User: The target is Tol-pal system-associated acyl-CoA thioesterase.

Target sequence: MGTSASSPSPARADSSRRPDVSEATIGATFSWPTRVYWEDTDAGGVVYHAQYLAFMERARTEWMRAHGYGQELLRREHDLVFAVRAMQIDFLKPARLDDALEVEVELTECRRASAVFAQTIRRGDEVLLTAQVRVAALDAAGFRPRGIPSPLLDELKSLERPR

Starting minibinder: SISIEFNINEDEVITFDFFLGGKVFKITIIDDNGDKKVTLDDSEESFEGLSEEEIREKLKESGLEIFYYFIKSALS

A model of the two together, with the target as the first chain:
């Protein structure tokens, strides 16, 4: 009877280390693991500033996939691609060769034909980079502006976490 | 501190605002029939027709080499 907590507790009780990623860490923010390799760095093992954009793009791709929308499915089934139209990036600390990074993705705004993501790159407890990324919906055939089709639009709006 | 903002407008004009050491540098890239025109903030100079190495050298002279790869990506 009191094990109604069972549903929420058994998996969590299994871990003195906690946490359920959904609520206990980083505000239940989606995170994508990324390892830094030599190809990402200069000769001294410091990540090129522009390489962080690739890390962020991969994480956004995986965020969409985790919600059921792989890139090829969007293109083939929905005639839809998203393209970056604006970005603001703060570079706080460098990432280095062999670092294990967590690339966070949070949808903060969804409009009829555009969306904004907040992204954070961490190394353990350290924040290395924060960013805001605005994407626009385009048709895949002609790269012309288009609306985000339902049901995707409704699903994205339900995932919004305004800041 | 280092930060970057960029925007691509409806005419595919790309603007970068590079914030370095309390200063702001603006670079604008316009696609003119496949020829990319690059303008540096308040400069009468154009990077039109320059090779990647020449662009890198001009950015180095302006203290902006750290941002070369962002601009290189926009020029490809």
């Amino acid at each position: 009877m009191g094990t109604s907590a069972s549903s929420p507790s058994p998996a969590r009780a299994d871990s003195s280390r906690r946490p359920d990623v959904s609520e206990a860490t980083i505000g239940a923010t989606f995170s994508w693991p990324t390892r830094v390799y030599w190809e990402d760095t200069d000769a001294g093992g410091v990540v090129y500033h522009a390489q962080y954009l690739a890390f962020m793009e991969r994480a956004r791709t995986e965020w969409m996939r985790a919600h059921g929308y792989g890139q090829e499915l969007l293109r083939r089934e929905h005639d839809l691609v998203f393209a970056v139209r604006a970005m603001q990036i703060d570079f706080l600390k460098p990432a280095r060769l062999d670092d294990a990074l967590e690339v966070e993705v949070e949808l903060t705004e969804c409009r009829r034909a555009s969306a904004v993501f907040a992204q954070t790159i961490r190394r353990g407890d350290e924040v290395l980079l924060t960013a805001q990324v605005r994407v626009a919906a385009l048709d895949a055939a002609g790269f012309r502006p288009r609306g985000i089709p339902s049901p995707l639009l409704d699903e994205l709006k339900s995932l919004e976490r305004p800041r | 501190s280092i930060s970057i903002e960029f925007n691509i407008n409806e005419d595919e004009v790309i603007t970068f605002d590079f914030f370095l050491g309390g200063k702001v540098f603006k670079i604008t890239i316009i696609d003119d029939n496949g020829d990319k025109k690059v303008t540096l903030d308040d400069s009468e100079e154009s990077f039109e027709g320059l090779s990647e190495e020449e662009i890198r050298e001009k950015l180095k002279e302006s203290g902006l080499e750290i941002f070369y790869y962002f601009i290189k990506s926009a020029l490809s």

Advisor: All the structures and outcomes discussed here are computed predictions, plausible but unverified by measurement.

User: In the binder's first strand, Glu5 rests against the target's Gln88. Does predicted binding rise after E5V?

Advisor: No, it stays about flat in the prediction, so the starting design remains the parent. Val5 lies against the same glutamine, while the binder's Tyr69 loses its contact with the target's Tyr48. The contact at position 5 apparently does not need a negative charge.

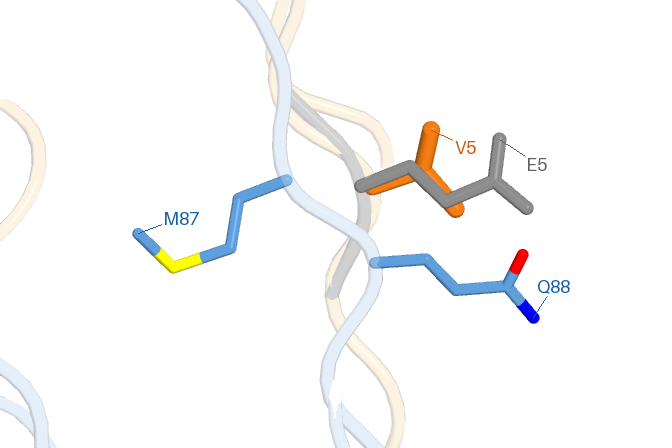
E5V beside the target's Met87 and Gln88, with the old side chain in gray, the new one in orange and target residues in blue. Throughout, dashed lines are the polar contacts of just the one model drawn; the discussion ignores those that don't recur across predictions.

User: Further along that strand, Ile8 makes a backbone hydrogen bond with the target's Arg85. Would I8Q be expected to mature affinity?

Advisor: No, it sharply erodes predicted affinity, and the variant has no reliable placement on the target. Glutamine offers the same backbone groups, so the side chain probably matters too. Isoleucine is hydrophobic and branches at its beta carbon, a shape that favors an extended strand.

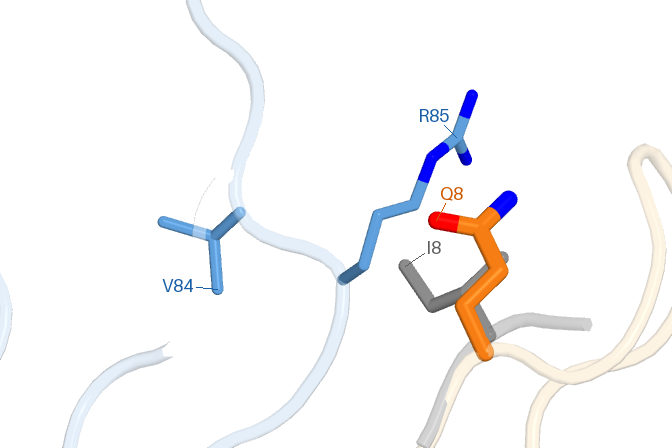
I8Q near the target's Val84 and Arg85, with the variant laid onto the parent's pose.

User: Ala74, in the binder's second helix, has no consistent contact with the target. Is the A74F variant a predicted improvement over the parent?

Advisor: Yes, it is a predicted improvement and becomes the parent. Phe74 has no consistent target contact either, and the binder's Tyr69 comes away from the target's Tyr48, so the contacts do not explain the gain. The ring might improve packing within the binder.

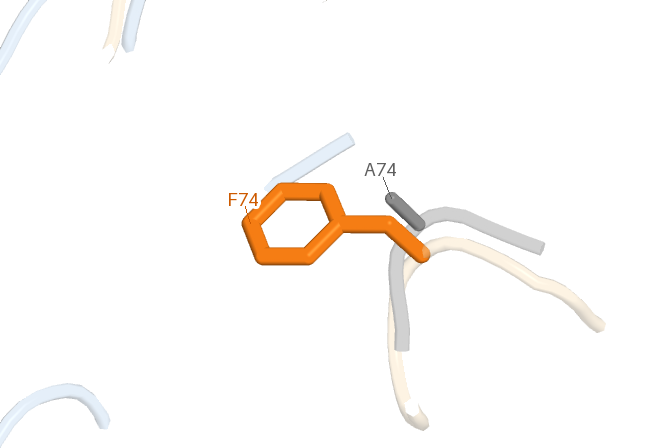
A74F, with no target residue close enough to be drawn.

User: The binder's Asn7, in the first strand, only grazes the target's Arg85 and Ala86. Would the N7D variant be preferred over the parent for engaging the target?

Advisor: No, the parent is predicted to bind better. Asp7 settles against the target's Ala86, but the salt bridge from the binder's Glu12 to the target's Arg85 disappears. The added negative charge may disturb its surroundings, even with an arginine nearby.

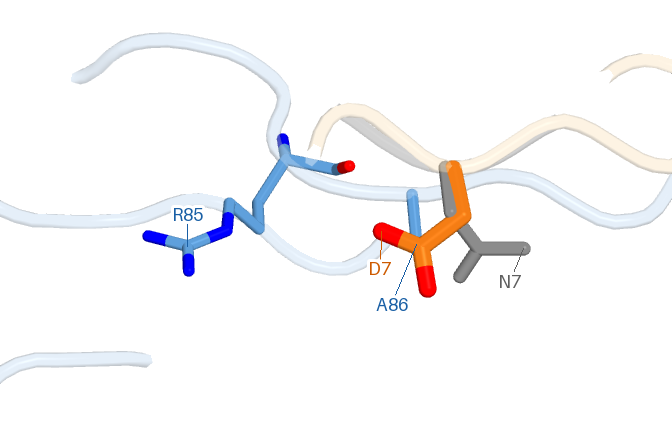
N7D beside the target's Arg85 and Ala86.

User: In the same strand, Phe6 sits against the target's Val84 and Met87 and pairs with the backbone of Met87. Does modelled binding rise after F6I?

Advisor: No, modelled binding falls steeply, and the pose shifts. Ile6 contacts the target's Val84 and Arg85 and pairs with the backbone of Arg85. The binder's Ile2 leaves the target's His49 and swaps its backbone partner from Phe91 to Ile89, while the binder's Ile4 now pairs with the target's Met87. The target's Asp90 loses its hydrogen bond to the binder's Ser3 and touches the binder's Ser1.

In effect, the strand slides two residues along the target. The phenyl ring probably helps set the register, the alignment of one strand against the other.

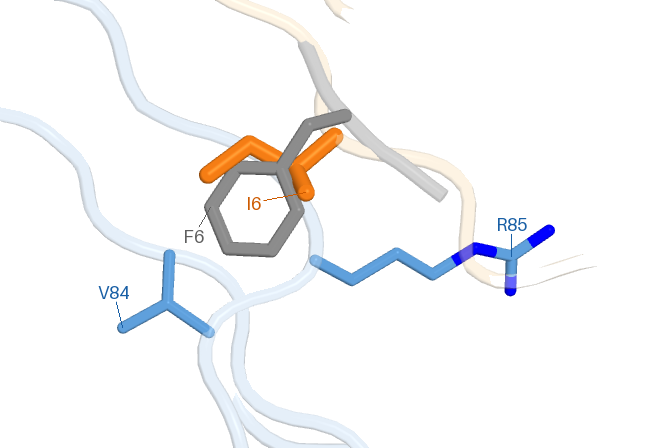
F6I near the target's Val84 and Arg85, with the parent laid onto the new pose.

User: F6L puts leucine in place of that same ring, next to the target's Val84 and Met87. Would it count as an affinity-maturing mutation in the predictions?

Advisor: No, predicted affinity drops a long way, and no dependable pose emerges. Leucine and isoleucine are both hydrophobic, which suggests that this site also needs the size or flat shape of phenylalanine.

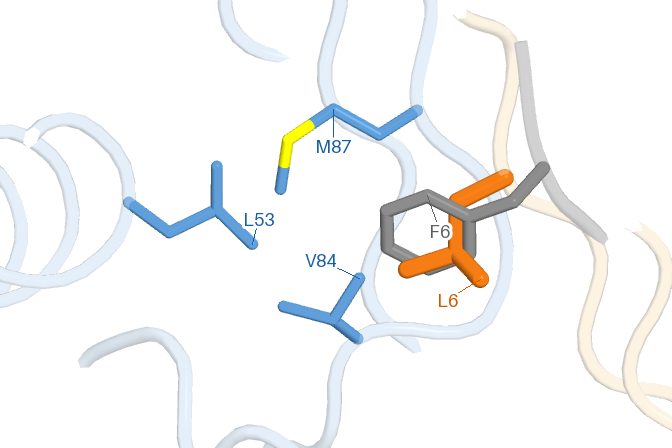
F6L near the target's Leu53, Val84 and Met87, with the variant laid onto the parent's pose.

User: Ile55, in the binder's first helix, makes no lasting contact with the target. Is the I55L variant expected to improve on the parent's binding?

Advisor: Yes, the predicted improvement is large, and the new parent carries both A74F and I55L. Leu55 makes no lasting target contact itself, but the binder's Phe6 now also reaches the target's Leu53. A change in the binder's internal packing may seat that ring better on the hydrophobic patch.

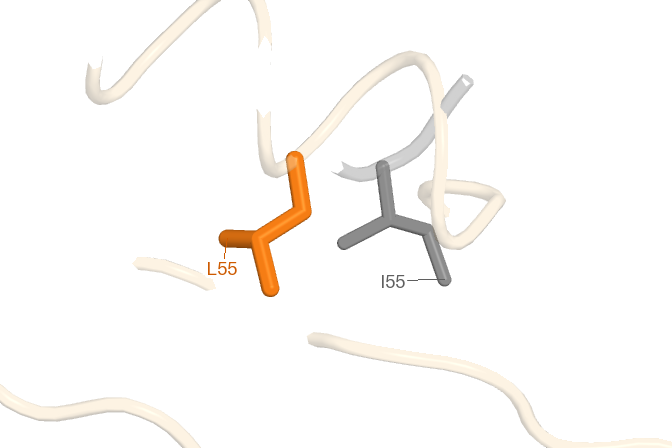
I55L, with no target residue near enough to be shown.

User: In this parent, the binder's Asn7 lightly brushes the target's Arg85, Ala86 and Arg134. Would the N7D variant be preferred here?

Advisor: No, the parent is predicted to bind far better. Asp7 again lies against the target's Ala86, but this time no salt bridge is lost, so that loss cannot account for both results. The contacts leave the penalty unexplained. Aspartate's charge or its poor fit to strand geometry may contribute.

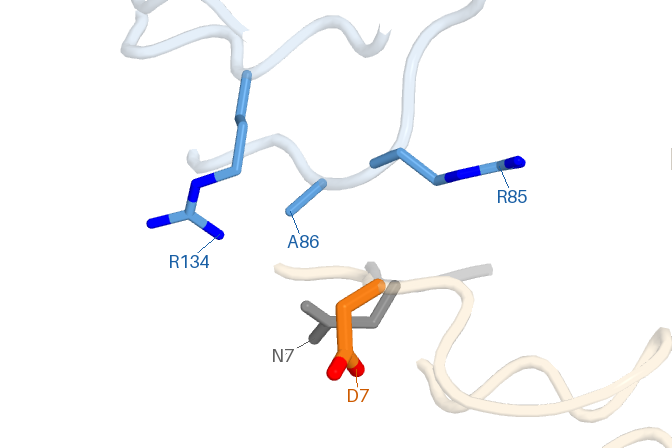
N7D beside the target's Arg85, Ala86 and Arg134.

User: Back at the binder's Ile8, which pairs with the backbone of the target's Arg85, does predicted binding rise after I8L?

Advisor: No, it falls heavily in the prediction, and the binder's placement becomes uncertain. Leucine keeps isoleucine's size and hydrophobicity but branches one carbon further out. Together with I8Q, this suggests that beta branching helps hold this part of the strand in shape for pairing.

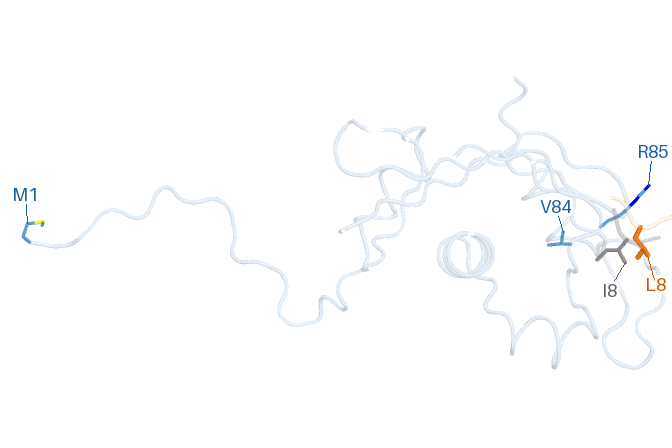
I8L with the target's Met1, Val84 and Arg85.

User: Asn9, also in the binder's first strand, makes only glancing contact with the target's Arg85. Would N9W be expected to mature affinity?

Advisor: No, it greatly erodes predicted affinity. Despite its large surface, Trp9 finds no stable contact with the target. So small a change in contacts hardly explains the drop, though the bulky ring might disturb the binder's local shape.

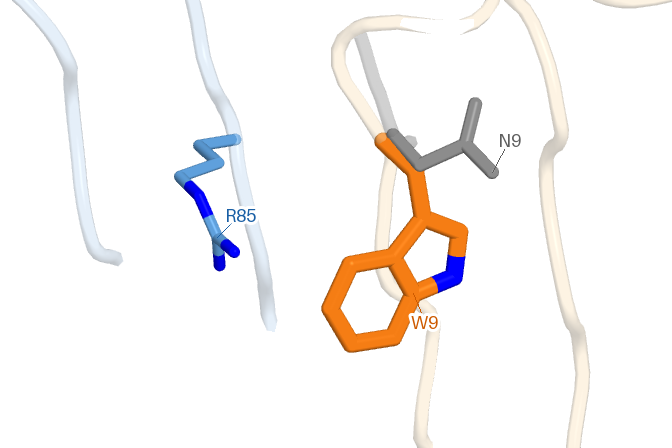
N9W beside the target's Arg85.

User: Glu12, in the binder's second strand, forms the salt bridge with the target's Arg85. Is the E12A variant a predicted improvement over the parent?

Advisor: No, it is a predicted step backward. Ala12 is short and uncharged and keeps no regular contact with the target. Losing the charge pair with the arginine is the likely cost.

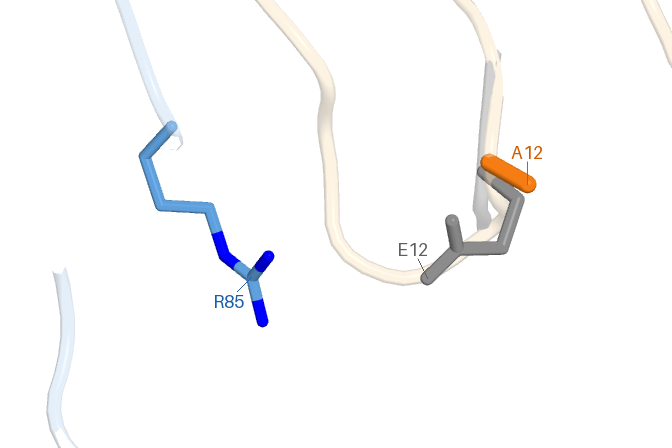
E12A beside the target's Arg85.

User: Ser3, in the binder's first strand, hydrogen bonds to the target's Asp90. Would the S3P variant be favored over the parent for engaging the target?

Advisor: No, the parent has much better modelled binding, and the variant cannot be placed with confidence. Proline has neither serine's hydroxyl nor a backbone amide hydrogen, and its ring restricts the backbone. It probably both removes the hydrogen bond and distorts the strand, though this variant cannot separate those effects.

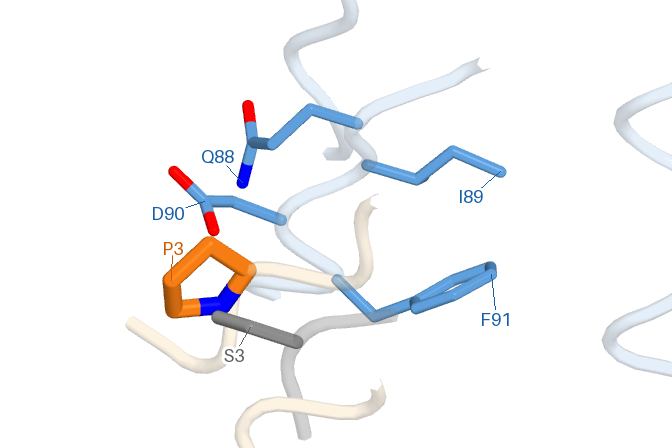
S3P near the target's Gln88, Ile89, Asp90 and Phe91, with the variant laid onto the parent's pose.

User: Its neighbor in the binder, Ile2, pairs with the backbone of the target's Phe91. Does computed binding rise after I2K?

Advisor: No, computed binding falls sharply, with no trustworthy pose. The target's His49 and Phe91 lie near this position, and their rings may offer too little compensation for drawing lysine's charged tip out of water.

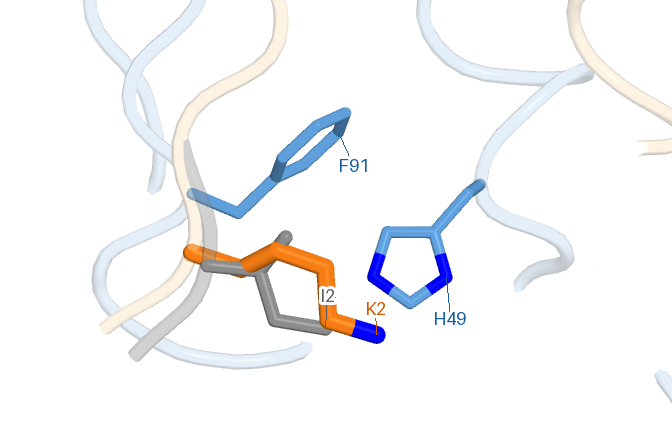
I2K with the target's His49 and Phe91.

User: The binder's Phe6 now touches the target's Leu53, Val84 and Met87, keeping its backbone bond to Met87. Would F6Y be predicted to mature affinity?

Advisor: No, predicted affinity is far lower, and the binder takes a different pose. Tyr6 hydrogen bonds to the backbone of the target's Val84, lies against Val84 and Arg85, and pairs with the backbone of Arg85. The added hydroxyl probably does not suit the hydrophobic patch. A new hydrogen bond need not help when it comes with a rearranged interface.

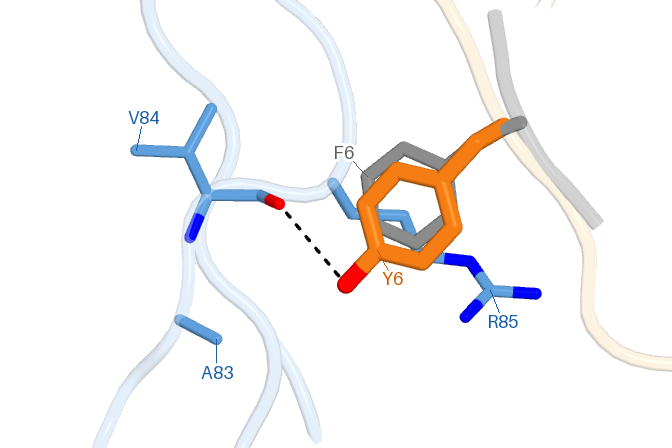
F6Y near the target's Ala83, Val84 and Arg85, with the parent laid onto the new pose.

User: With the binder's Phe6 making those same contacts, is the F6L variant an improvement over the current parent?

Advisor: No, it is a large step backward in predicted binding, again without a reliable pose. Leucine fares poorly with or without I55L, which strengthens the inference that this site depends on the phenyl ring's shape.

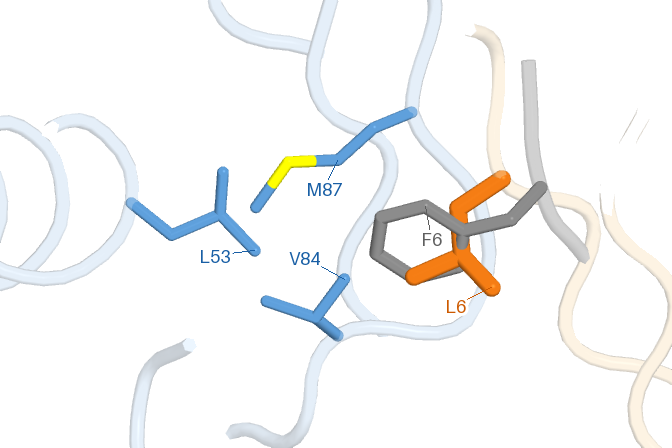
F6L laid onto the parent's pose, beside the target's Leu53, Val84 and Met87.

User: I2M changes the binder's Ile2, the backbone partner of the target's Phe91. Would this variant be preferred over the parent?

Advisor: Yes, it is predicted to bind better, and I2M joins A74F and I55L in the parent. Met2 keeps the backbone bond and nestles against the target's His49 and Phe91. Methionine is long and flexible like lysine but uncharged, which likely lets it fit against the rings without the cost of burying a charge.

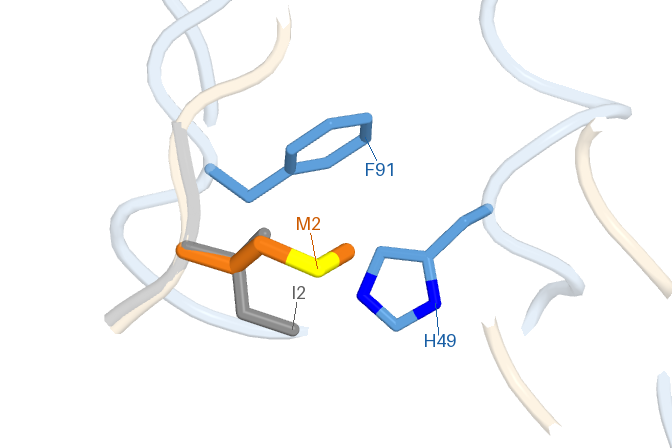
I2M beside the target's His49 and Phe91.

User: The binder's Glu5 still rests against the target's Gln88. Does predicted binding rise after E5V in this parent?

Advisor: No, it stays roughly level in the prediction, and the parent keeps Glu5. Val5 holds the same contact. Seeing this in two backgrounds suggests that the position tolerates quite different side chains.

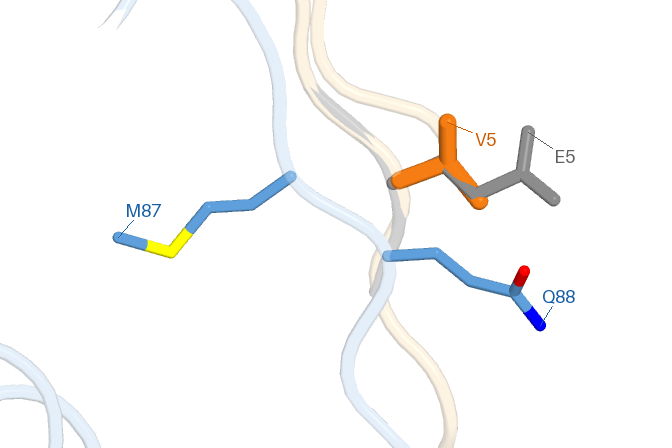
E5V beside the target's Met87 and Gln88.

User: The binder's Asn7 still just skims the target's Arg85, Ala86 and Arg134. Would N7L be expected to mature affinity?

Advisor: No, predicted affinity stays about flat, so Asn7 is kept. Leu7 skims the same residues. Asparagine's amide therefore seems dispensable, and the N7D penalty more likely comes from something aspartate introduces, such as its charge.

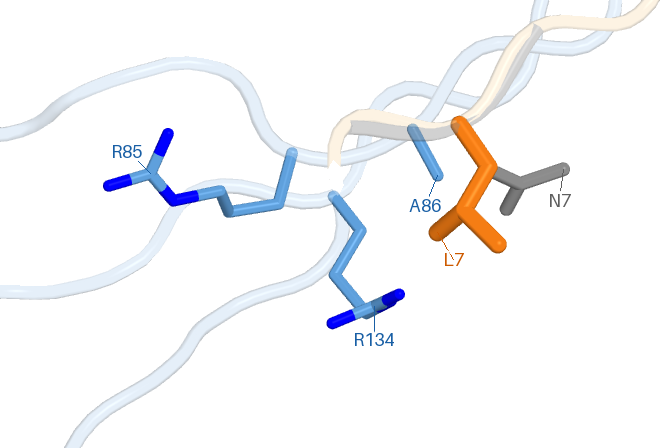
N7L beside the target's Arg85, Ala86 and Arg134.

User: Which design comes out best overall?

Advisor: The one carrying I2M, I55L and A74F. It is predicted to bind far better than the starting design, and its interface is modelled with confidence.

Final sequence: SMSIEFNINEDEVITFDFFLGGKVFKITIIDDNGDKKVTLDDSEESFEGLSEEELREKLKESGLEIFYYFIKSFLS

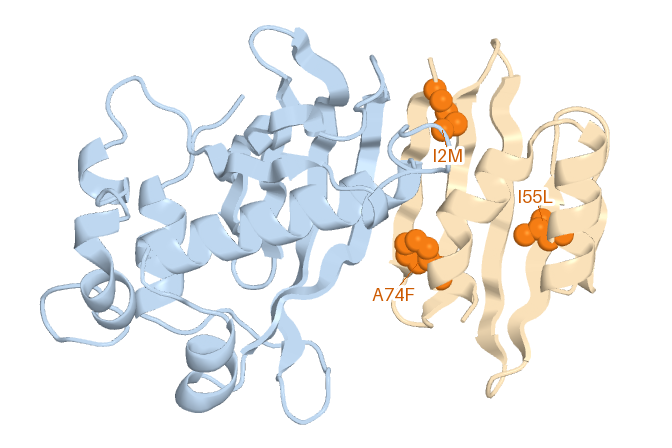
The whole final complex, with the target in pale blue, the binder in pale orange and the side chains changed by I2M, I55L and A74F as orange spheres.

User: What does this target want from a binder?

Advisor: The predictions favor a strand paired with the target's own, with binder positions 2, 4, 6 and 8 bonding to the backbones of the target's Phe91, Ile89, Met87 and Arg85, respectively.

The favored side chains at those positions are hydrophobic, and their shape matters. Methionine at 2 fits against the target's His49 and Phe91. Phenylalanine at 6 covers the target's Leu53, Val84 and Met87, and beta-branched isoleucine at 8 lies against the target's Arg85. The binder's Ile4 also touches the target's Phe91, and the binder's Phe70 meets the target's His49, Ala50 and Leu53, though no variant tests either position.

Among polar contacts, the predictions favor serine at 3 for the target's Asp90 and glutamate at 12 for the target's Arg85. Binder positions 5 and 7 allow some freedom, accepting valine and leucine respectively. Away from the interface, Leu55 and Phe74 in the binder's helices are favored, perhaps because they support its fold.

In the binder, the predictions argue against lysine at 2, proline at 3, aspartate at 7, tryptophan at 9 and alanine at 12. They also argue against replacing Phe6 or Ile8, where even close chemical relatives carry a large predicted cost.